The site on this thioredoxin from Actinomycetaceae poses a mixed chemical problem. Hydrophobic side chains from two helices and a strand lie beside charged residues and loops with exposed backbone, so a binder has to cover the greasy surface while leaving the polar groups around it satisfied. Here a minibinder is mutated trial by trial, and each variant is compared with the working design, the best one up to that point. All structures and effects come from computer prediction, and none has been confirmed by experiment.

The target sequence: MATLEITTENLQDTIEKNDIVFLDFWADWCPPCRAFGPVFEAASREHPEMVFGKVDTESQPALAAAFKITSIPTLVAFRGGKQVFAQPGALNAQGLGRVIAEVAQ

The starting binder: DRRRAAARREEERSAREKLRSFSREQLRAVVREAEAIDRDRPGESHRERRRIFMRRVRGRISPTERLELFILATQFSFAELIALAREVLRQ

In silico complex, binder last:
Amino acid sequence: MATLEITTENLQDTIEKNDIVFLDFWADWCPPCRAFGPVFEAASREHPEMVFGKVDTESQPALAAAFKITSIPTLVAFRGGKQVFAQPGALNAQGLGRVIAEVAQ
Amino acid sequence: DRRRAAARREEERSAREKLRSFSREQLRAVVREAEAIDRDRPGESHRERRRIFMRRVRGRISPTERLELFILATQFSFAELIALAREVLRQ
Repeated sequence: MATLEITTENLQDTIEKNDIVFLDFWADWCPPCRAFGPVFEAASREHPEMVFGKVDTESQPALAAAFKITSIPTLVAFRGGKQVFAQPGALNAQGLGRVIAEVAQ
Repeated sequence: DRRRAAARREEERSAREKLRSFSREQLRAVVREAEAIDRDRPGESHRERRRIFMRRVRGRISPTERLELFILATQFSFAELIALAREVLRQ
């Protein structure tokens, strides 16, 4: 499945209704975010059973604030509705693959 | 490791800061409802207990506070949330 745009309106349902959810906090002005985006999107197609959500921090400042996002990109992951991972920094495909495998265990 | 421990301490500090923005009456309601669910629904999953909890508190808190509380409930167990909220109430 392609990536999903996450807003204050769909965050709760997304986390509650799906077993594994990843969130990519990003912004257009952020070059590392633009480098990470294609990696994240590719992973979404490789794992159609998982949700890959993108949170645009410019249009969703309330979400960035509530998650205490202080640098971007930041990757957050949920399993069974619980946050199990949060780390700033762009990952390459291998790094993201390792995080996905760890979360899915 | 030390990075995970430091991150957890920062999450707890951040959680207390968010909880301090709630009124004392709101925090008392949060604690009451969380304790009631822990007492009355011990066999239900954390996800289902959180769903019930959020439903019970929604009329007492603003939409922004609902978002923040939901996210805290994804980050902390009910026991942890109760402890954090009680700590804030003591200050």

At the start, the binder's helix 4 covers the hydrophobic surface. Its L67, F70 and I71 lie against the target's helices, T74 reaches the target's F78, and T74 and Q75 hydrogen-bond to the target's strand at Q83. From helix 3, the binder's H46, R47 and R50 meet the target around E16 and from G80 to K82. Helix 1 contributes a salt bridge from the binder's E17 to the target's K68. Every mutation below is in the binder.

The first trial is R50K, in helix 3, and computed binding goes down. The arginine forms a salt bridge with the target's E16 and hydrogen-bonds to the backbone of G81, whereas lysine finds no stable partner. The binder's nearby H46 and R47 also lose some packing. Keeping the positive charge is evidently not enough to reproduce the arginine's interactions, and the starting design stays.

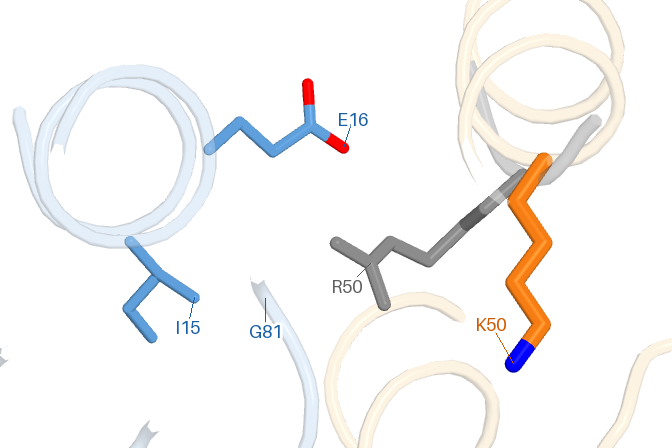
R50K beside the target's I15, E16 and G81, with the old side chain in gray, the new one in orange and the target's residues in blue. Dashes in these pictures mark polar contacts in a single prediction; the text counts only contacts that most of the models share.

Next, R47A and F70Q together send computed binding sharply down. R47 normally hydrogen-bonds to the target's backbone at E16 and N18, while F70 lies across Q12, I15 and E16. With a methyl group replacing one and a polar amide the other, the prediction no longer places the binder reliably. Either loss could be responsible.

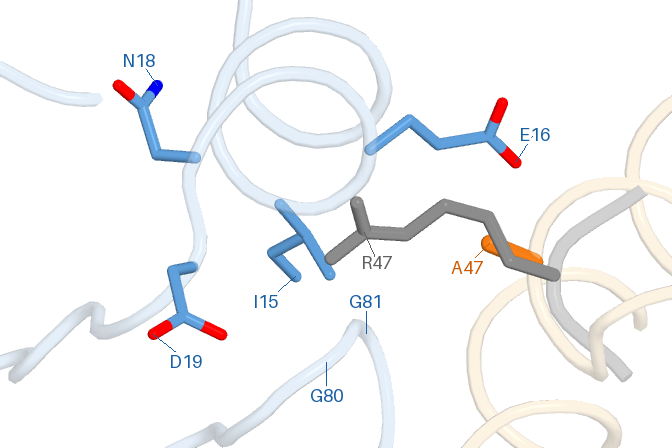
R47A, with the variant laid onto the earlier design's pose, near the target's E16, N18, G80 and G81.

Pairing R50K with F70L also takes computed binding a long way down. Lysine again has no lasting contact, and leucine reaches the target's L11 and Q12 but leaves I15 and E16. The salt bridge from the binder's E17 disappears too. Since R50K alone costs less, the leucine probably adds to the damage, suggesting that this surface suits a broad ring.

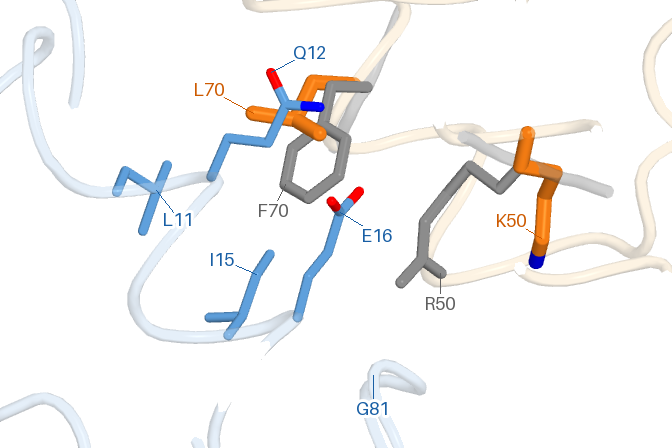
F70L and R50K with the target's L11, Q12, I15, E16 and G81.

With S14N, in helix 1, computed binding goes up. Serine only grazes the target's K68, but the longer asparagine rests against it, and the binder's K18 gains packing on the target's A66 and K68. A polar side chain with a little more reach seems to seat helix 1 better at this exposed edge. S14N becomes part of the working design.

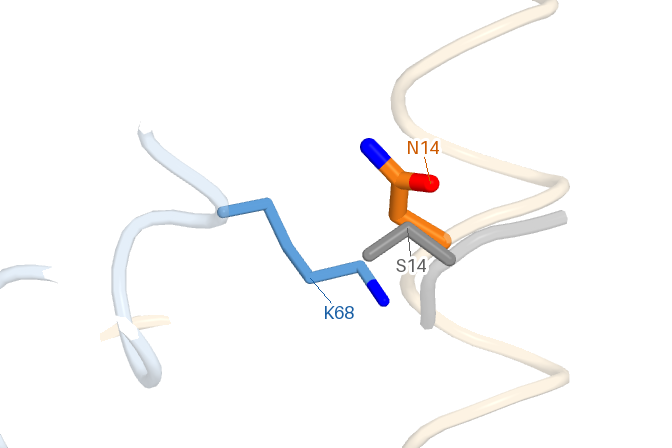
S14N next to the target's K68.

The following trial, L67F in helix 4, drives computed binding far down. Leucine fits against the target's A62, L63 and A66. The ring keeps L63 and A66 but trades A62 for L11, and the binder's neighbouring E68 comes off A66. Both side chains are hydrophobic, so the likely trouble is shape, with a rigid ring sitting poorly on this stretch of helix.

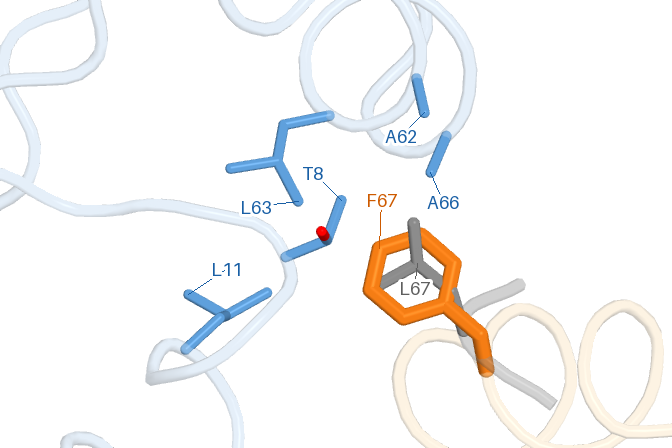
L67F among the target's L11, A62, L63 and A66.

Further along helix 4 comes T74M, and computed binding goes down steeply. Methionine keeps threonine's contact with the target's F78 and the backbone hydrogen bond to Q83, and it extends to the target's I15 and F67. However, the binder's F70 loses I15 and its I71 loses L11. The longer chain appears to gain its contacts by displacing its neighbours.

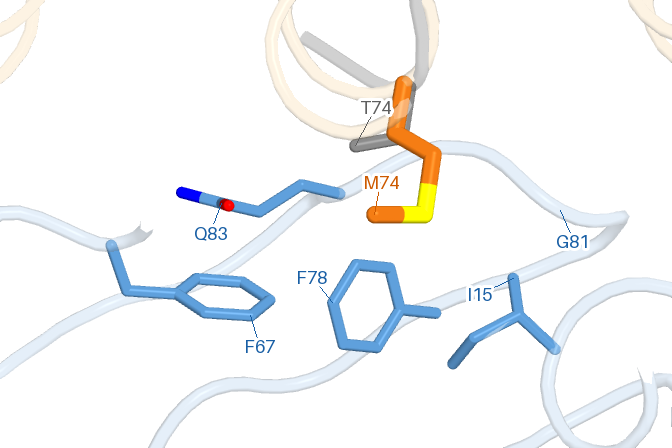
T74M with the target's I15, F67, F78 and Q83.

When N14Q is combined with R50H, computed binding goes down. Glutamine hardly meets the target's K68, against which asparagine was packed. Histidine hydrogen-bonds to the target's E16 but gives up the salt bridge and the bond to G81. The binder's E17 also loses its salt bridge to K68. Both helix 1 and helix 3 are disturbed, so the cost cannot be assigned to one mutation.

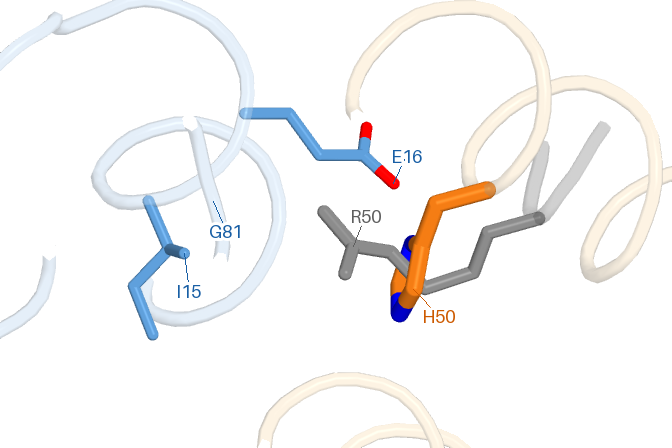
R50H near the target's I15, E16 and G81.

R47Y is tried alone, and computed binding goes down by a wide margin. In the working design, this arginine hydrogen-bonds to the target's backbone at E16, N18 and G80. Tyrosine merely leans on E16. Exposed backbone carbonyls are good partners for a well-placed donor, and the stiff ring presumably cannot bring its hydroxyl to them.

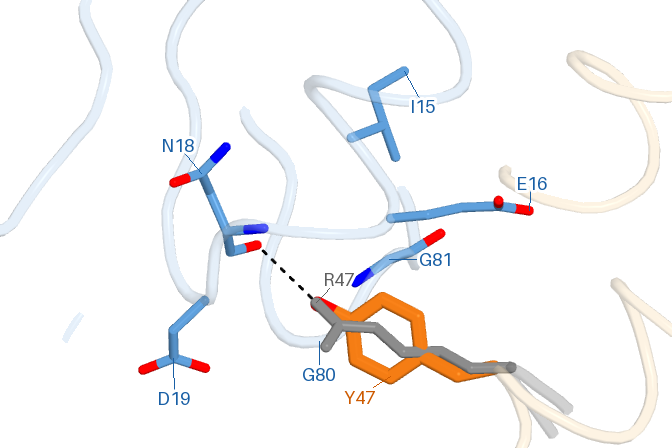
R47Y with the target's E16, N18, D19 and G80.

For T74H, computed binding is far down. Threonine sits against the target's F78 with its backbone bonded to Q83, but the histidine variant has no trustworthy placement, so there are no new contacts to interpret. Taken with methionine, the result suggests that there is little room for a larger side chain where helix 4 meets the strand.

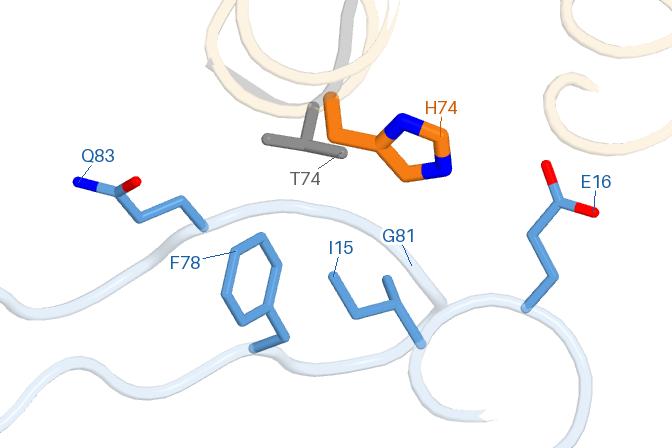
T74H near the target's I15, F78, G81 and Q83.

The pair E11D and L67A brings computed binding down heavily. The binder's E11, in helix 1, only brushes the target's Q83, and aspartate makes no persistent contact. Alanine at 67 gives up the packing on the target's A62, L63 and A66, leaving faint contact with L11 and L63. The binder's T74 also loses its backbone bond to Q83. The missing leucine is the likelier cause, although this trial does not isolate it.

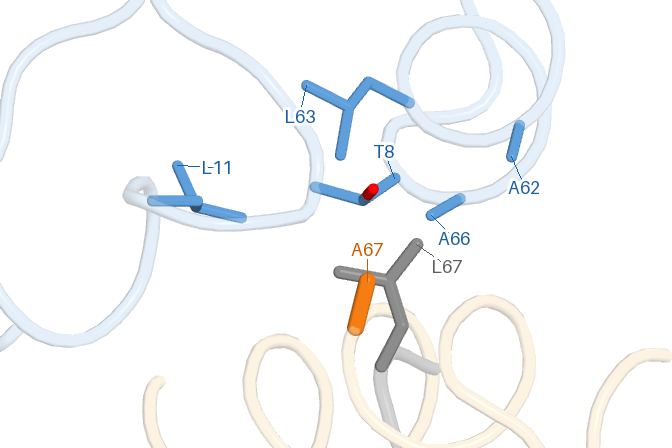
L67A with the target's L11, A62, L63 and A66.

Computed binding goes down with E11M and R50Y. Methionine is as marginal at the target's Q83 as glutamate was. Tyrosine lies against the target's E16 without the arginine's salt bridge or backbone bond, and the binder's F70 shifts from E16 toward L11. The new ring may be competing with F70 for space, though a contribution from E11M cannot be excluded.

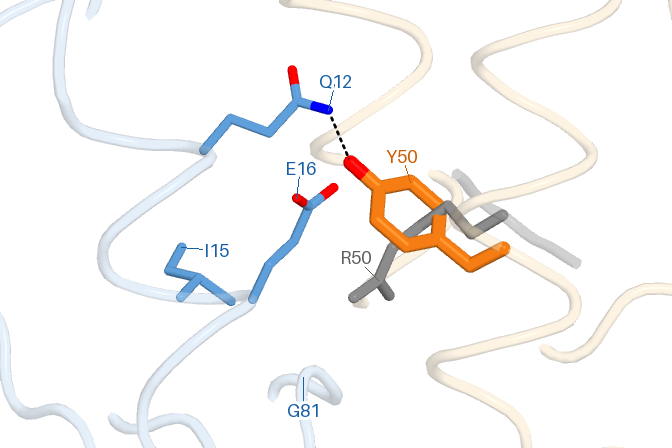
R50Y beside the target's Q12, I15, E16 and G81.

I71S, in helix 4, is next, and computed binding goes a long way down. Isoleucine covers the target's L11, A66 and F67. Serine still touches A66 and F67 and even adds a hydrogen bond to the backbone of A66. That bond is probably poor compensation for putting a small polar group on such a hydrophobic spot.

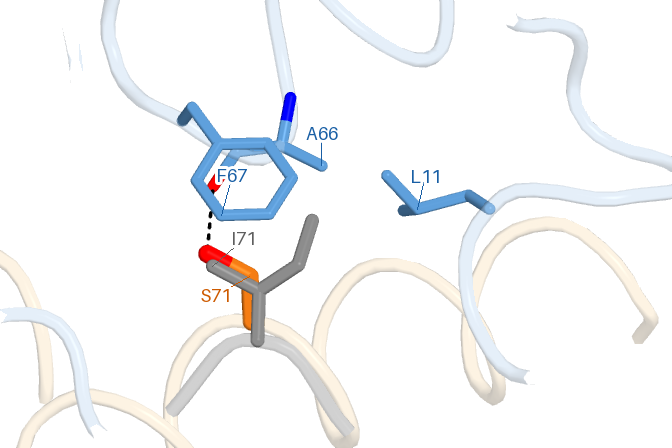
I71S against the target's L11, A66 and F67.

With R47T and R50Q together, computed binding holds about level. Threonine keeps a hydrogen bond to the backbone of the target's G80 and packs on E16, while glutamine just skims E16 and G81. Meanwhile the binder's H46 gains packing on G81 and its R51 on E16, which may make up for the lost bonds. Neither arginine is therefore indispensable, at least when they are replaced together in this way. The working design still carries only S14N.

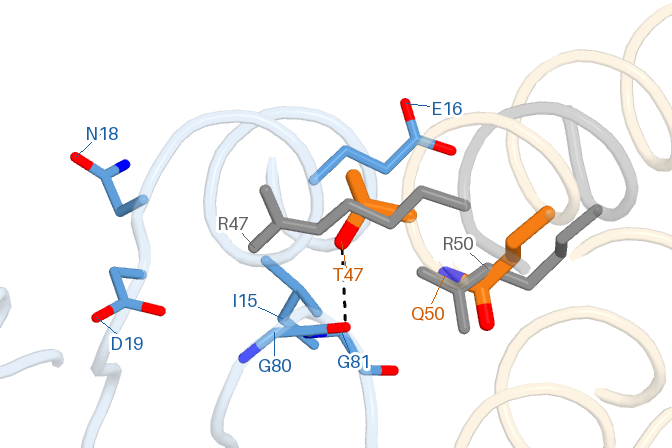
R47T and R50Q with the target's E16, N18, G80 and G81.

Combining R51Y with I71T pushes computed binding well down, another large drop. R51, in helix 3, has a salt bridge to the target's E16, which tyrosine scarcely reaches. Threonine keeps the target's A66 and F67 but loses L11 and, like serine, brings a hydroxyl to the hydrophobic surface. Both the lost charge pair and the added polarity are plausible causes.

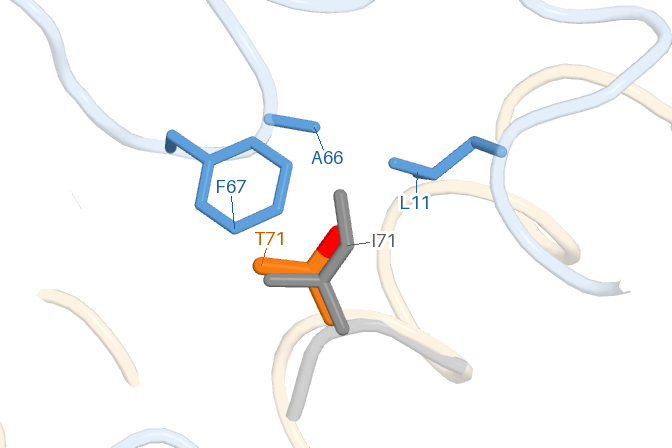
I71T with the target's L11, A66 and F67.

The trial of R50L with I71V sees computed binding go up. Leucine gives up the arginine's polar bonds and only lightly touches the target's E16 and G81. Around it, the binder's H46 gains packing on G81, and R47 adds contact with N18 and a hydrogen bond to the backbone of the target's K17. Valine packs on the target's A66 and F67 and loses L11, just as serine and threonine do, which suggests that nonpolar character matters more at 71 than reaching L11. Helix 3 may also settle better against the loops, but neither mutation is tested alone. Both join S14N in the working design.

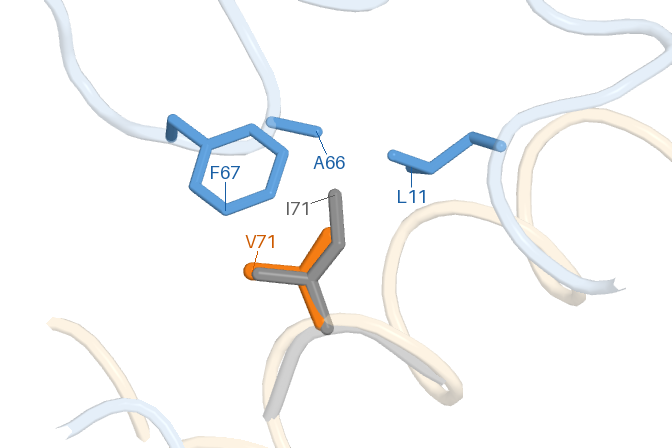
I71V against the target's L11, A66 and F67.

T64D, in helix 4, leaves computed binding essentially unchanged. Neither threonine nor aspartate has a lasting contact with the target, so the added charge has no obvious partner to attract or repel. The mutation is not carried forward.

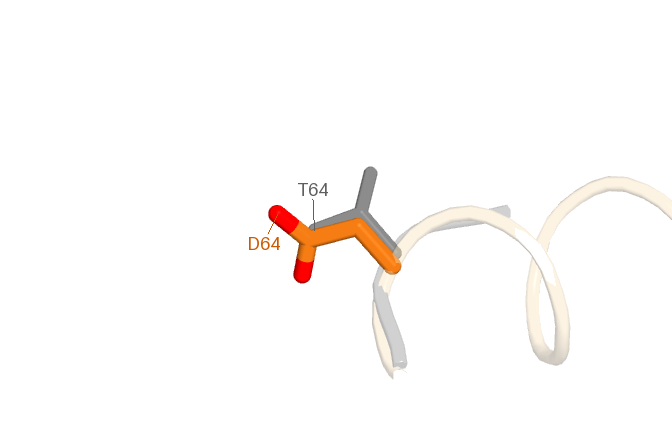
T64D, with no target residue close enough to be drawn.

With H46E, in helix 3, computed binding goes down. Histidine packs on the target's G81 and K82, while glutamate leaves G81 and forms a salt bridge with K82. The binder's R47 gains a salt bridge to the target's D19 but loses G81 and its bond to the backbone of K17. Exposed charge pairs compete with water, and these may be worth less than the close fit they replace. The histidine stays.

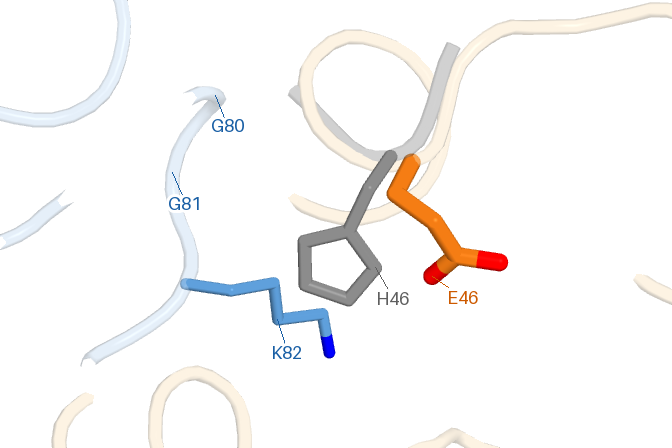
H46E with the target's G80, G81 and K82.

The best design overall carries S14N, R50L and I71V. Its computed binding is far above that of the start, and its interface is predicted with confidence.

The final sequence: DRRRAAARREEERNAREKLRSFSREQLRAVVREAEAIDRDRPGESHRERLRIFMRRVRGRISPTERLELFVLATQFSFAELIALAREVLRQ

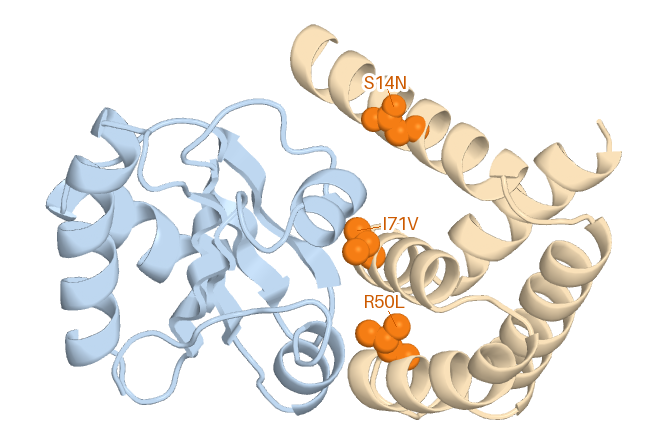
The whole final complex, with the target in pale blue, the binder in pale orange and the side chains that differ from the start as orange spheres.

On this target, the predictions favor a helix 4 whose side chains closely match the hydrophobic surface in size. That means leucine at binder position 67 against the target's A62, L63 and A66, phenylalanine at 70 across L11, Q12, I15 and E16, and a branched nonpolar residue at 71 on A66 and F67. Position 74 is best left as a compact threonine, touching F78 while its backbone and the neighbouring Q75 bond to the target's Q83.

Around that core, they favor histidine at binder position 46 against the target's G81 and K82, and a residue at 47 that can hydrogen-bond to the target's backbone, with arginine the best supported. Position 50 needs no salt bridge, since leucine serves alongside V71. In helix 1, the binder's N14, E17 and K18 gather around the target's K68. The things to avoid are rings at 47 and 67, larger residues at 74 and small polar ones at 71, and probably any trimming of L67 or F70. An extra hydrogen bond or salt bridge is no guarantee of better predicted binding when it comes at the expense of fit.